# Designing an antibody against a Brevibacillus putative DNA-binding protein

The target is a putative DNA-binding protein from Brevibacillus.

Target sequence: MILLETVGQRIRKLRKANNWTQEQFANRVNVSPQKVSNWERDYTSPSVEDIARIAQICNTESDYILTGRTSPLTSSAKSDKHLSEFENLFFFELDKLSEEDKKKALEHVRYLRYIAEQQK

Starting antibody Fv, numbered sequentially along each chain: VH: QVQLQESGPGLVKPSETLSLTCTVSGGPVSGNLKSWIRQPPGKGLEWIGYITASERTSYNPSLKSRVTISVDTAKNQFSLNLNSVTAADTAVYYCARFEEEDGPNPGETIFTVVWGQGTPVTVSS VL: DIVMTQSPLSLPVTPGEPASMSCRSSQSLLDDDGNEVLDWYLQKPGQSPQLLIYLASKRASGVSDRFSGSGSGTNFTLKISRVEAEDVGVYYCMQSVNDVETFGPGTKVDIK

The predicted pose of the binder on its target:
């Protein structure tokens, strides 16, 4: 039986590896200490922006935080130049998901779009 | 603002399975801690279990062999199944969800728990 | 398993005066990150419970500053600085220090 580590457990490992308290880590990531605590307890999930910033602060990759797997050593540098940095990260992470998980991600995007349409 | 509503049968026969559903509105069902709590008539609150943001479950040890909590993202619901009920399972059943809200200062986050209204369930022949 | 007790079980109060109640756990509620994982809930008559205090001392969204929580380890206190009529109800403490949650038996607050 394989025990799956949560995103929050990986964040806690990265924080502990740097000998940071939850407050010190939160200050570096620019979030409240309570938000870090909630990620680590698996009460909430960090946003894509939060994950990117954690990866930068901890000198690791967003793919490790999201999945526990290392990214391929060399990805193609020829991403679409017109995409934002966040869009490039999003597609990079999406490409690493199983087809089932890609469908889950798509469902969430559709829900957010539905909500956005309700506002007009 | 997230809102929760329980639904399900109010009367269940002994030995059958109690199935309740909590419908989430105002936000996606995934990504937050979601809980079931019950309250027998005239008694205190009893935690049944939760399902976390990453969909890990934890259950009250006294109920663990009979309880399943699950999420249906397509319907934006989470559910409780309690097998082999007896009269001791008669209670008001609540769903609840951990929520983050914006604080008064930029970048601040404060927390609360949103509860459903509760649904009474009677286990009787 | 962690046993939660509360005292008093019944607390008559007078509006305008302070009130205090206690929660005790059979084991320490301090987690590895220094948090005291103890919450307080109020259930007003005929209503669903509402969160008042989380992590022993932090007020939840929308909760009056008349409510304050304190304590550490196995002993915790909820105080109301000035009781109001709408404070009537049952106050539950709840621990969640290990992936299992446990409510205390409740303190019923009523007007004298």
């Amino acid at each position: 039986m394989i025990l799956l580590e949560t995103v929050g457990q990986r964040i806690r490992k990265l924080r502990k590896a740097n000998n940071w308290t939850q407050e010190q880590f939160a200050n570096r990531v620019n979030v409240s200490p309570q938000k870090v605590s909630n990620w680590e307890r698996d009460y909430t999930s960090p946003s894509v922006e939060d994950i990117a910033r954690i990866a930068q602060i901890c000198n690791t990759e967003s793919d490790y935080i999201l999945t526990g797997r290392t990214s391929p050593l060399t990805s193609s540098a020829k991403s679409d130049k017109h995409l934002s940095e966040f869009e490039n990260l999003f597609f990079f992470e999406l490409d690493k998901l199983s087809e089932e998980d890609k469908k889950k991600a798509l469902e969430h995007v559709r829900y957010l779009r539905y909500i956005a349409e309700q506002q007009k | 603002q997230v809102q929760l509503q329980e639904s399900g049968p109010g009367l269940v026969k002994p030995s059958e399975t109690l199935s309740l559903t909590c419908t989430v509105s105002g936000g996606p069902v995934s990504g937050n801690l979601k809980s079931w709590i019950r309250q027998p008539p005239g008694k205190g609150l009893e935690w049944i279990g939760y399902i976390t943001a990453s969909e890990r479950t934890s259950y009250n040890p006294s109920l663990k062999s009979r309880v399943t909590i699950s999420v249906d993202t397509a319907k934006n619901q989470f559910s409780l199944n309690l097998n082999s009920v007896t009269a001791a399972d008669t209670a008001v059943y609540y769903c609840a969800r951990f929520e983050e809200e914006d604080g008064p200062n930029p970048g601040e986050t404060i927390f609360t728990v949103v509860w459903g209204q509760g649904t009474p369930v009677t286990v009787s022949s | 398993d962690i046993v939660m007790t509360q005292s008093p079980l019944s607390l008559p109060v007078t509006p305008g005066e302070p009130a205090s109640m206690s929660c005790r756990s059979s084991q320490s509620l301090l987690d590895d990150d220094g948090n005291e994982v103890l919450d307080w809930y109020l259930q007003k008559p005929g209503q669903s419970p509402q969160l008042l205090i989380y992590l022993a001392s932090k007020r939840a969204s929308g909760v009056s500053d008349r409510f304050s929580g304190s304590g550490s380890g196995t002993n915790f206190t909820l105080k109301i600085s000035r009781v109001e009529a709408e404070d009537v109800g049952v106050y539950y403490c709840m621990q969640s220090v290990n992936d299992v949650e446990t409510f205390g038996p409740g303190t019923k607050v009523d007007i004298k």

Every structure and binding outcome here is a computed prediction, and none has been measured.

## 1. Heavy-chain Asn32Arg and Phe111Gln

Asn32, in CDR-H1, grazes target Tyr43 and Thr44, while Phe111, in CDR-H3, rests against target Gln34 and Asn38. Do these substitutions favour or disfavour predicted binding?

Result: They favour it, and this candidate becomes the running best.

Arg32 packs against Thr44, and Gln111 hydrogen-bonds to Gln34 and Asn38, although heavy-chain Glu100 loses its hydrogen bond to Thr44. An amide plausibly suits these polar partners better than a ring does, but either substitution could explain the gain.

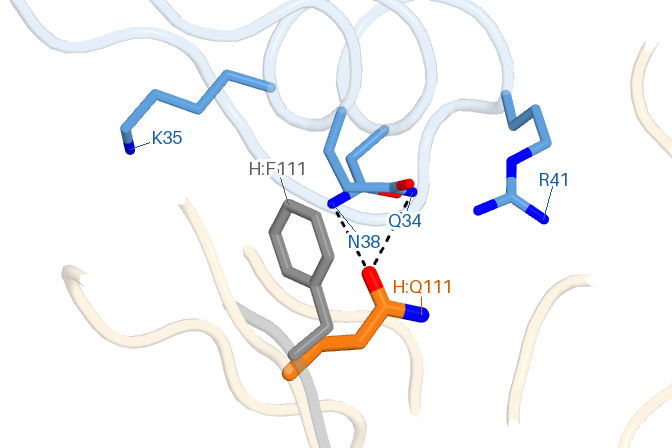
Heavy-chain Phe111Gln near target Gln34, Lys35, Asn38 and Arg41, with the old side chain gray, the new one orange and target residues blue. The close-ups each come from a single predicted structure, whose polar contacts are dashed; the text follows the consensus of the predictions, so the two can differ.

## 2. Heavy-chain Thr52Asn and Gln111Glu

Thr52, in CDR-H2, touches and hydrogen-bonds to target Asp42; Gln111 bonds to target Gln34 and Asn38. If we introduce this pair, does predicted binding go down?

Result: No, it goes up, and both substitutions carry forward.

Asn52 keeps only the packing, and Glu111 only the bond to Asn38. Heavy-chain Arg56 gains a hydrogen bond to the target's Leu4 backbone, while heavy-chain Ser54 loses a backbone bond to Asp42. These contacts don't readily explain the improvement.

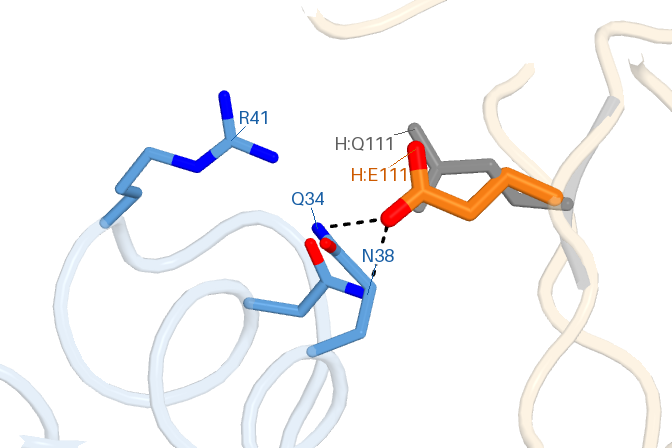
Heavy-chain Gln111Glu near target Gln34, Asn38 and Arg41, with the old binder overlaid on the new pose.

## 3. Heavy-chain Pro104Glu and light-chain Glu101His

Pro104, in CDR-H3, has no consistent target contact, and Glu101, in CDR-L3, only brushes target Tyr43. With these swapped, is the binder expected to hold on any differently?

Result: Yes, it holds on better in the model, making this the running best.

Neither new residue adds a contact, but heavy-chain Glu111 now forms a salt bridge with target Arg41. The benefit may be indirect, through loop shape or local charge.

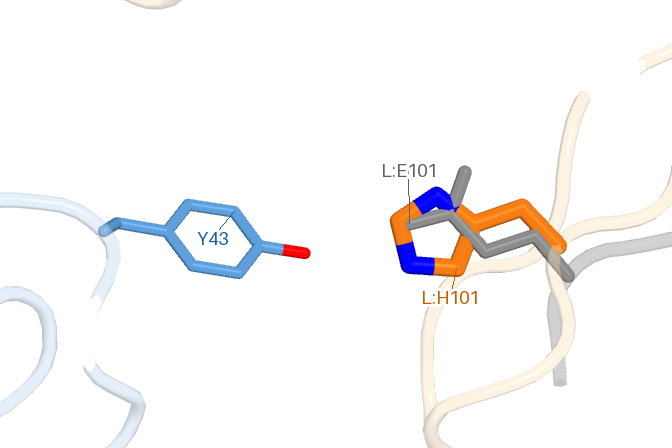
Light-chain Glu101His beside target Tyr43.

## 4. Heavy-chain Phe98Ser and light-chain His101Leu

Phe98, in CDR-H3, packs against target Asn38, Tyr43 and Thr44; His101 skims Tyr43. True or false: this candidate would outperform the running best in predicted binding.

Result: False, it would underperform by a wide margin.

Ser98 scarcely reaches Tyr43, Leu101 makes no lasting contact, and the salt bridge from heavy-chain Glu111 to Arg41 disappears. Replacing a large ring with serine probably leaves a gap in the interface.

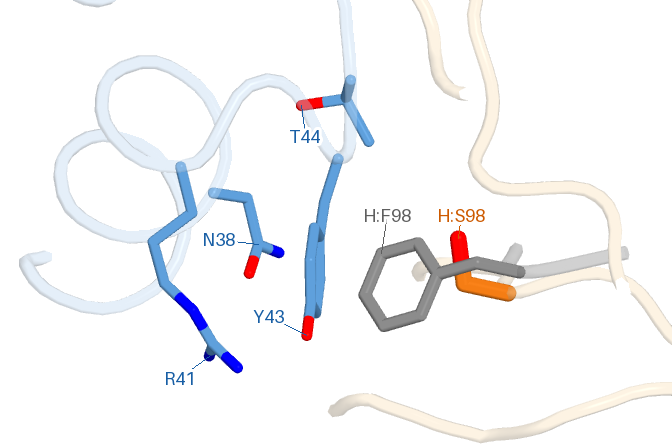
Heavy-chain Phe98Ser among target Asn38, Arg41, Tyr43 and Thr44.

## 5. Heavy-chain Gly107Phe and Glu111Val

Gly107, in CDR-H3, grazes target Ser32. Glu111 hydrogen-bonds to target Gln34 and Asn38 and pairs with Arg41. Would you predict a stronger or weaker binder?

Result: Neither; it is comparable, so the running best stays.

Val111 simply packs against Gln34, while Phe107 reaches target Asn30 and Val31. The new packing may offset the lost polar bonds, or those bonds may contribute little.

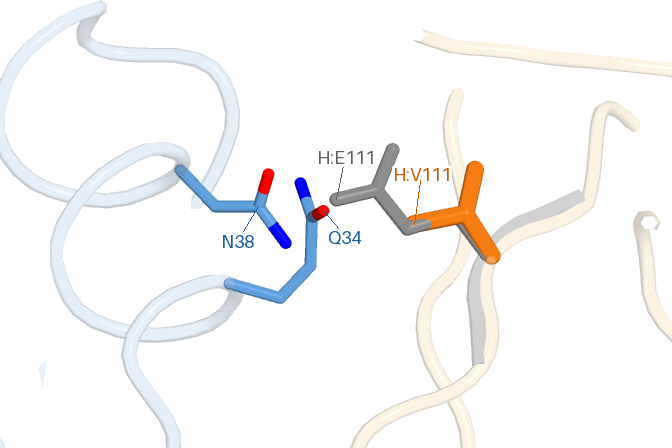
Heavy-chain Glu111Val near target Gln34 and Asn38, with the old binder overlaid on the new pose.

## 6. Heavy-chain Asn52Asp and Phe98Ile

Asn52 lies against target Asp42, and Phe98 spans target Asn38, Tyr43 and Thr44. Is the antibody predicted to bind better with these substitutions?

Result: No, far worse.

Asp52 puts a negative charge beside the negative Asp42, and Ile98 retains only the Tyr43 contact. Repulsion and lost packing could both contribute: isoleucine is hydrophobic but lacks the ring's broad face.

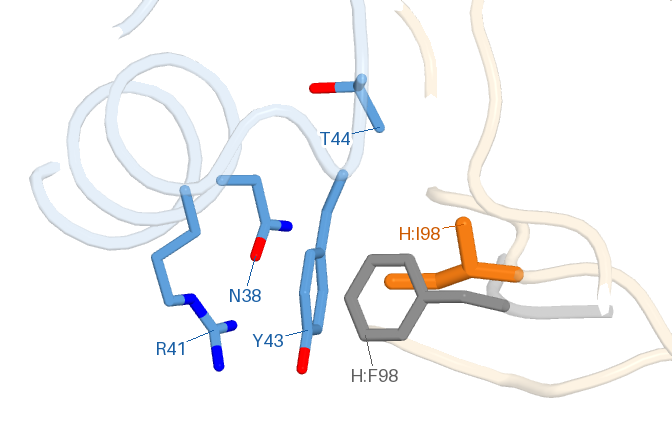
Heavy-chain Phe98Ile among target Asn38, Arg41, Tyr43 and Thr44.

## 7. Heavy-chain Ala53Val and light-chain Asn35Gly

Ala53, in CDR-H2, bonds backbone to backbone with target Asp42 and touches Asp42 and Thr44. Asn35, in CDR-L1, hydrogen-bonds to target Gln22. Does the change help or hurt modelled binding?

Result: It hurts.

Val53 keeps alanine's contacts and adds Tyr43, but Gly35 has no side chain to reach Gln22, and heavy-chain Glu111 loses its salt bridge. The missing bonds, or crowding by valine, may outweigh the added packing.

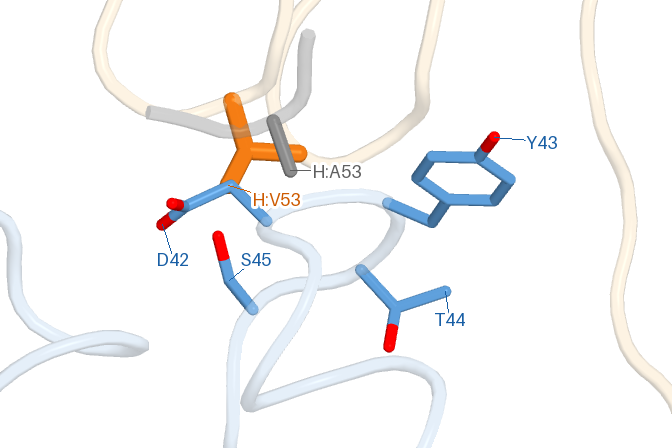
Heavy-chain Ala53Val near target Asp42, Tyr43, Thr44 and Ser45, with the old binder overlaid on the new pose.

## 8. Heavy-chain Leu33Ile and Phe98Tyr

Leu33, in CDR-H1, packs against target Tyr43, and their backbones hydrogen-bond. Phe98 contacts target Asn38, Tyr43 and Thr44. If we make both substitutions, does predicted binding fall?

Result: Yes, it drops.

Ile33 preserves leucine's contacts. Tyr98 keeps the ring's packing and adds hydrogen bonds to Asn38 and Arg41, while heavy-chain Glu111 loses its bridge to Arg41. The hydroxyl may compete for that arginine, or isoleucine's branching may fit less well.

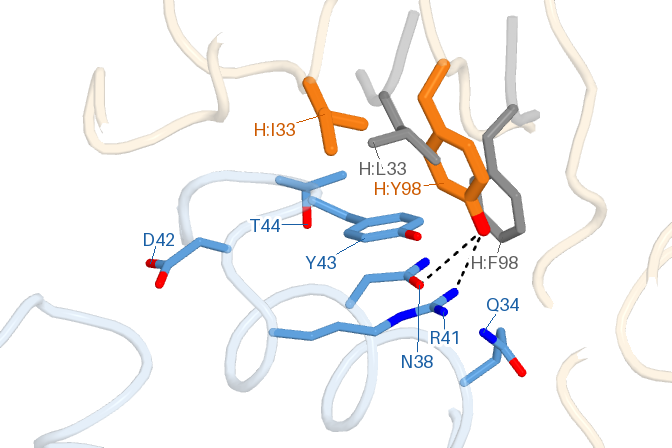
Heavy-chain Leu33Ile and Phe98Tyr near target Asn38, Arg41, Tyr43 and Thr44.

## 9. Heavy-chain Leu33Met and Thr109Glu

Leu33 sits against target Tyr43. Thr109, in CDR-H3, hydrogen-bonds to target Ser32 and meets Gln34 through packing and a backbone hydrogen bond. Does this candidate's predicted grip differ?

Result: Yes, it loosens.

Met33 maintains the Tyr43 contacts, but Glu109 keeps only the Ser32 bond, and heavy-chain Glu111 loses its salt bridge. Letting go of Gln34 is a plausible cost, though methionine may share the blame.

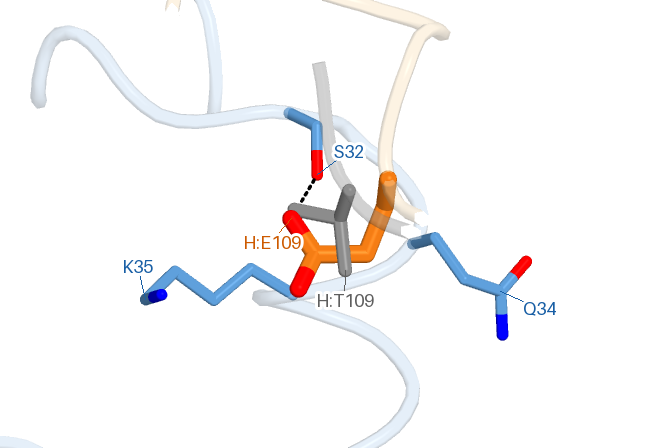
Heavy-chain Thr109Glu near target Ser32, Gln34 and Lys35.

## 10. Heavy-chain Arg32Phe and Asn52Met

Arg32 leans on target Thr44, and Asn52 on target Asp42. True or false: this candidate is predicted to beat the running best.

Result: False, it falls short.

Phe32 only brushes Tyr43 and Thr44. Met52 still touches Asp42, but neighbouring heavy-chain Ala53 no longer packs there. Reduced packing along this target loop may explain the decline.

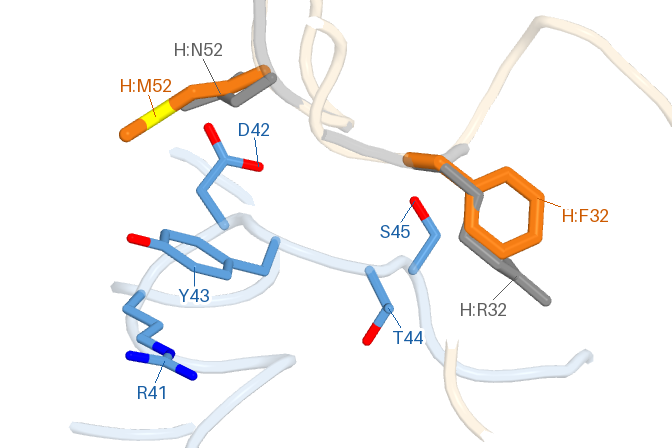
Heavy-chain Arg32Phe and Asn52Met near target Asp42, Tyr43 and Thr44.

## 11. Heavy-chain Gly31Gln and Leu33Tyr

These CDR-H1 residues make backbone-to-backbone hydrogen bonds, Gly31 with target Ser45 and Leu33 with target Tyr43, which it also packs against. Would you expect a stronger or weaker binder?

Result: Weaker, in the prediction.

All those contacts survive, and Gln31 adds packing against Ser45, so the contacts don't explain the loss. Larger side chains may strain this close backbone pairing.

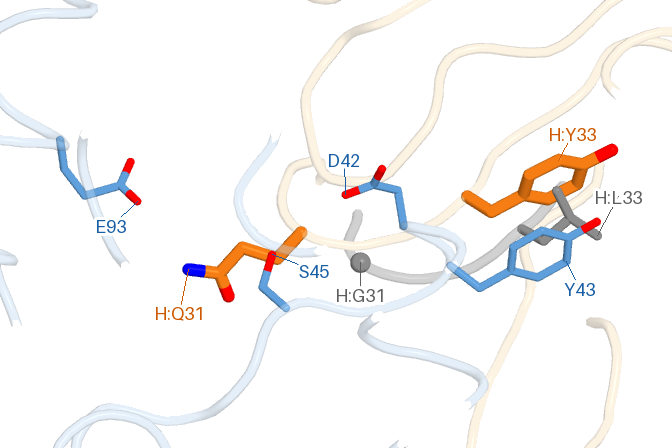
Heavy-chain Gly31Gln and Leu33Tyr near target Asp42, Tyr43, Ser45 and Glu93.

## 12. Heavy-chain Glu111Val and light-chain Asp99Glu

Glu111 engages target Gln34, Asn38 and Arg41, whereas Asp99, in CDR-L3, has no regular target partner. Does modelled binding improve with these substitutions?

Result: No, it is about the same, and the running best stands.

Val111 packs against Gln34, Glu99 stays clear of the target, and heavy-chain Glu100 regains its hydrogen bond to Thr44. Valine has now tied alongside two different substitutions, suggesting that Glu111's salt bridge is dispensable.

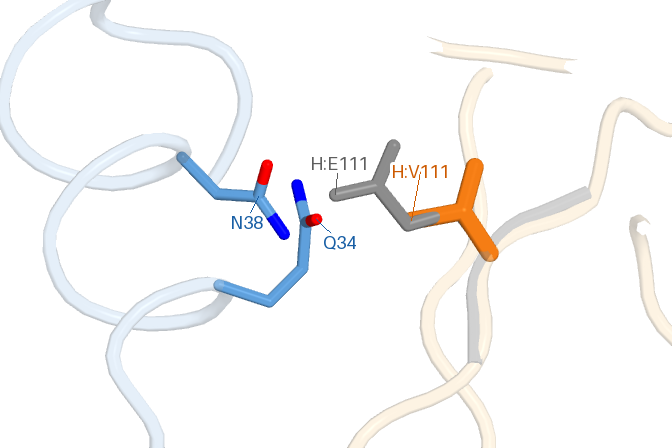
Heavy-chain Glu111Val beside target Gln34 and Asn38, with the old binder overlaid on the new pose.

## 13. Heavy-chain Thr109Asn and light-chain Ser96Glu

Thr109 bonds to target Ser32 and Gln34; Ser96, in CDR-L3, grazes target Arg41 and Tyr43. Does this pair favour or disfavour predicted binding?

Result: Neither, it seems, so it is not carried forward.

Asn109 gives up Ser32 but keeps both Gln34 contacts, and Glu96 packs against and hydrogen-bonds to Tyr43. Gains and losses may cancel. Compared with Glu109, this hints that Gln34 is the more valuable partner.

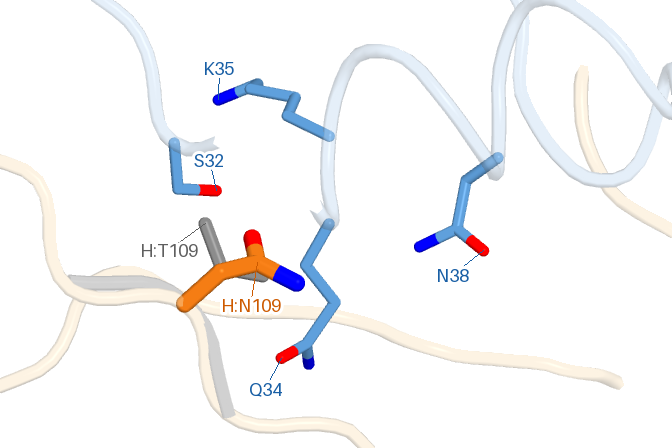
Heavy-chain Thr109Asn near target Ser32, Gln34, Lys35 and Asn38.

## 14. Heavy-chain Asn52Arg and Glu100Asn

Asn52 touches target Asp42. Glu100, in CDR-H3, forms a salt bridge with target Lys35, hydrogen-bonds to Asn38 and packs against Asn38 and Thr44. With both replaced, does predicted binding go down?

Result: Yes, it declines.

Arg52 packs against Asp42 without forming a salt bridge. Shorter, neutral Asn100 loses the Lys35 pairing and only skims Asn38 and Thr44, which is the likelier cause.

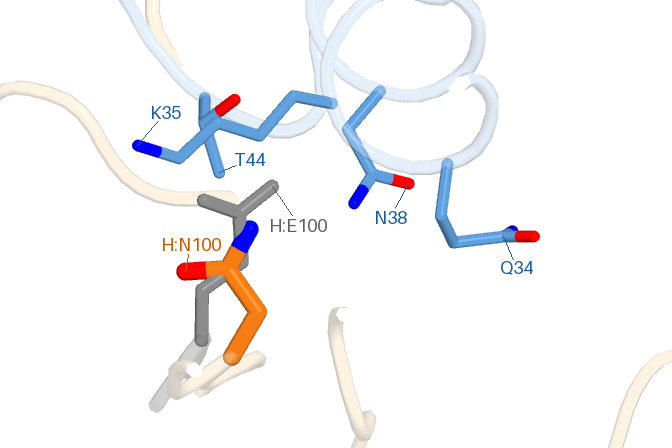
Heavy-chain Glu100Asn near target Gln34, Lys35, Asn38 and Thr44.

## 15. Heavy-chain Asn52Ser and Phe98Asp

Asn52 rests on target Asp42, and Phe98 on target Asn38, Tyr43 and Thr44. Is this candidate expected to hold the target any differently?

Result: Yes, its predicted hold is much weaker.

Ser52 adds a hydrogen bond to Asp42, but Asp98 hardly reaches Tyr43, and heavy-chain Glu111 loses its salt bridge. Every candidate without a ring at position 98 fares far worse, pointing to lost aromatic packing as the main cause.

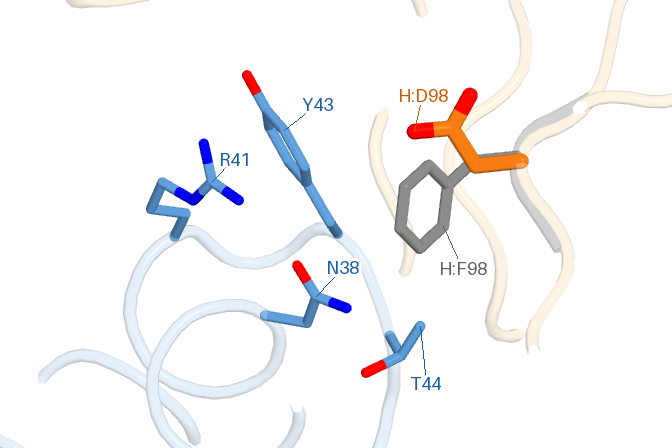
Heavy-chain Phe98Asp among target Asn38, Arg41, Tyr43 and Thr44.

## What this target wants

Candidate 3 is the overall best, with a confidently modelled interface and far better predicted binding than the start. It carries heavy-chain Asn32Arg, Thr52Asn, Pro104Glu and Phe111Glu, plus light-chain Glu101His.

Final sequences: VH: QVQLQESGPGLVKPSETLSLTCTVSGGPVSGRLKSWIRQPPGKGLEWIGYINASERTSYNPSLKSRVTISVDTAKNQFSLNLNSVTAADTAVYYCARFEEEDGENPGETIETVVWGQGTPVTVSS VL: DIVMTQSPLSLPVTPGEPASMSCRSSQSLLDDDGNEVLDWYLQKPGQSPQLLIYLASKRASGVSDRFSGSGSGTNFTLKISRVEAEDVGVYYCMQSVNDVHTFGPGTKVDIK

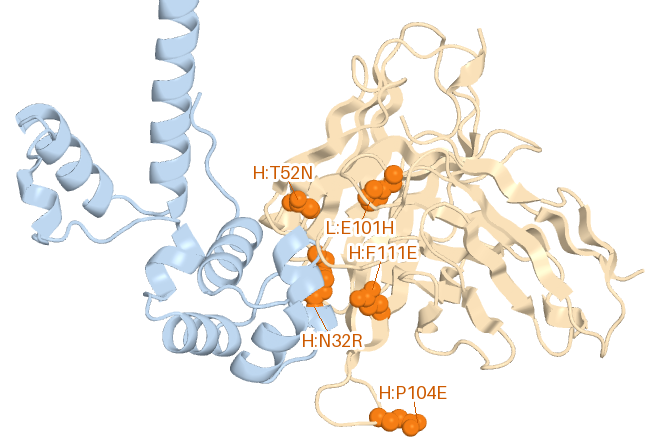
The final complex, with the target pale blue, the binder pale orange and side chains that differ from the start as orange spheres.

Because substitutions came in pairs, individual preferences remain inferences. The predictions most clearly favour phenylalanine at heavy-chain 98, covering target Asn38, Tyr43 and Thr44. They also favour keeping heavy-chain Gly31, Leu33 and Ala53, whose backbones pair with the target's Asp42–Ser45 loop, flanked by Arg32 and a compact, neutral Asn52.

Around the target's Gln34–Arg41 stretch, they favour an acid at heavy-chain 100 for Lys35 and threonine or asparagine at 109 against Gln34. Position 111 accepts glutamate or valine. On the light chain, the best model has Asn35 bonding to target Gln22, and the unvaried Asp33 pairing with target Arg12 and Arg15.

The predictions argue against losing the ring at heavy-chain 98, placing an acid beside target Asp42, or adding bulk along the backbone pairing, even when the change brings extra contacts.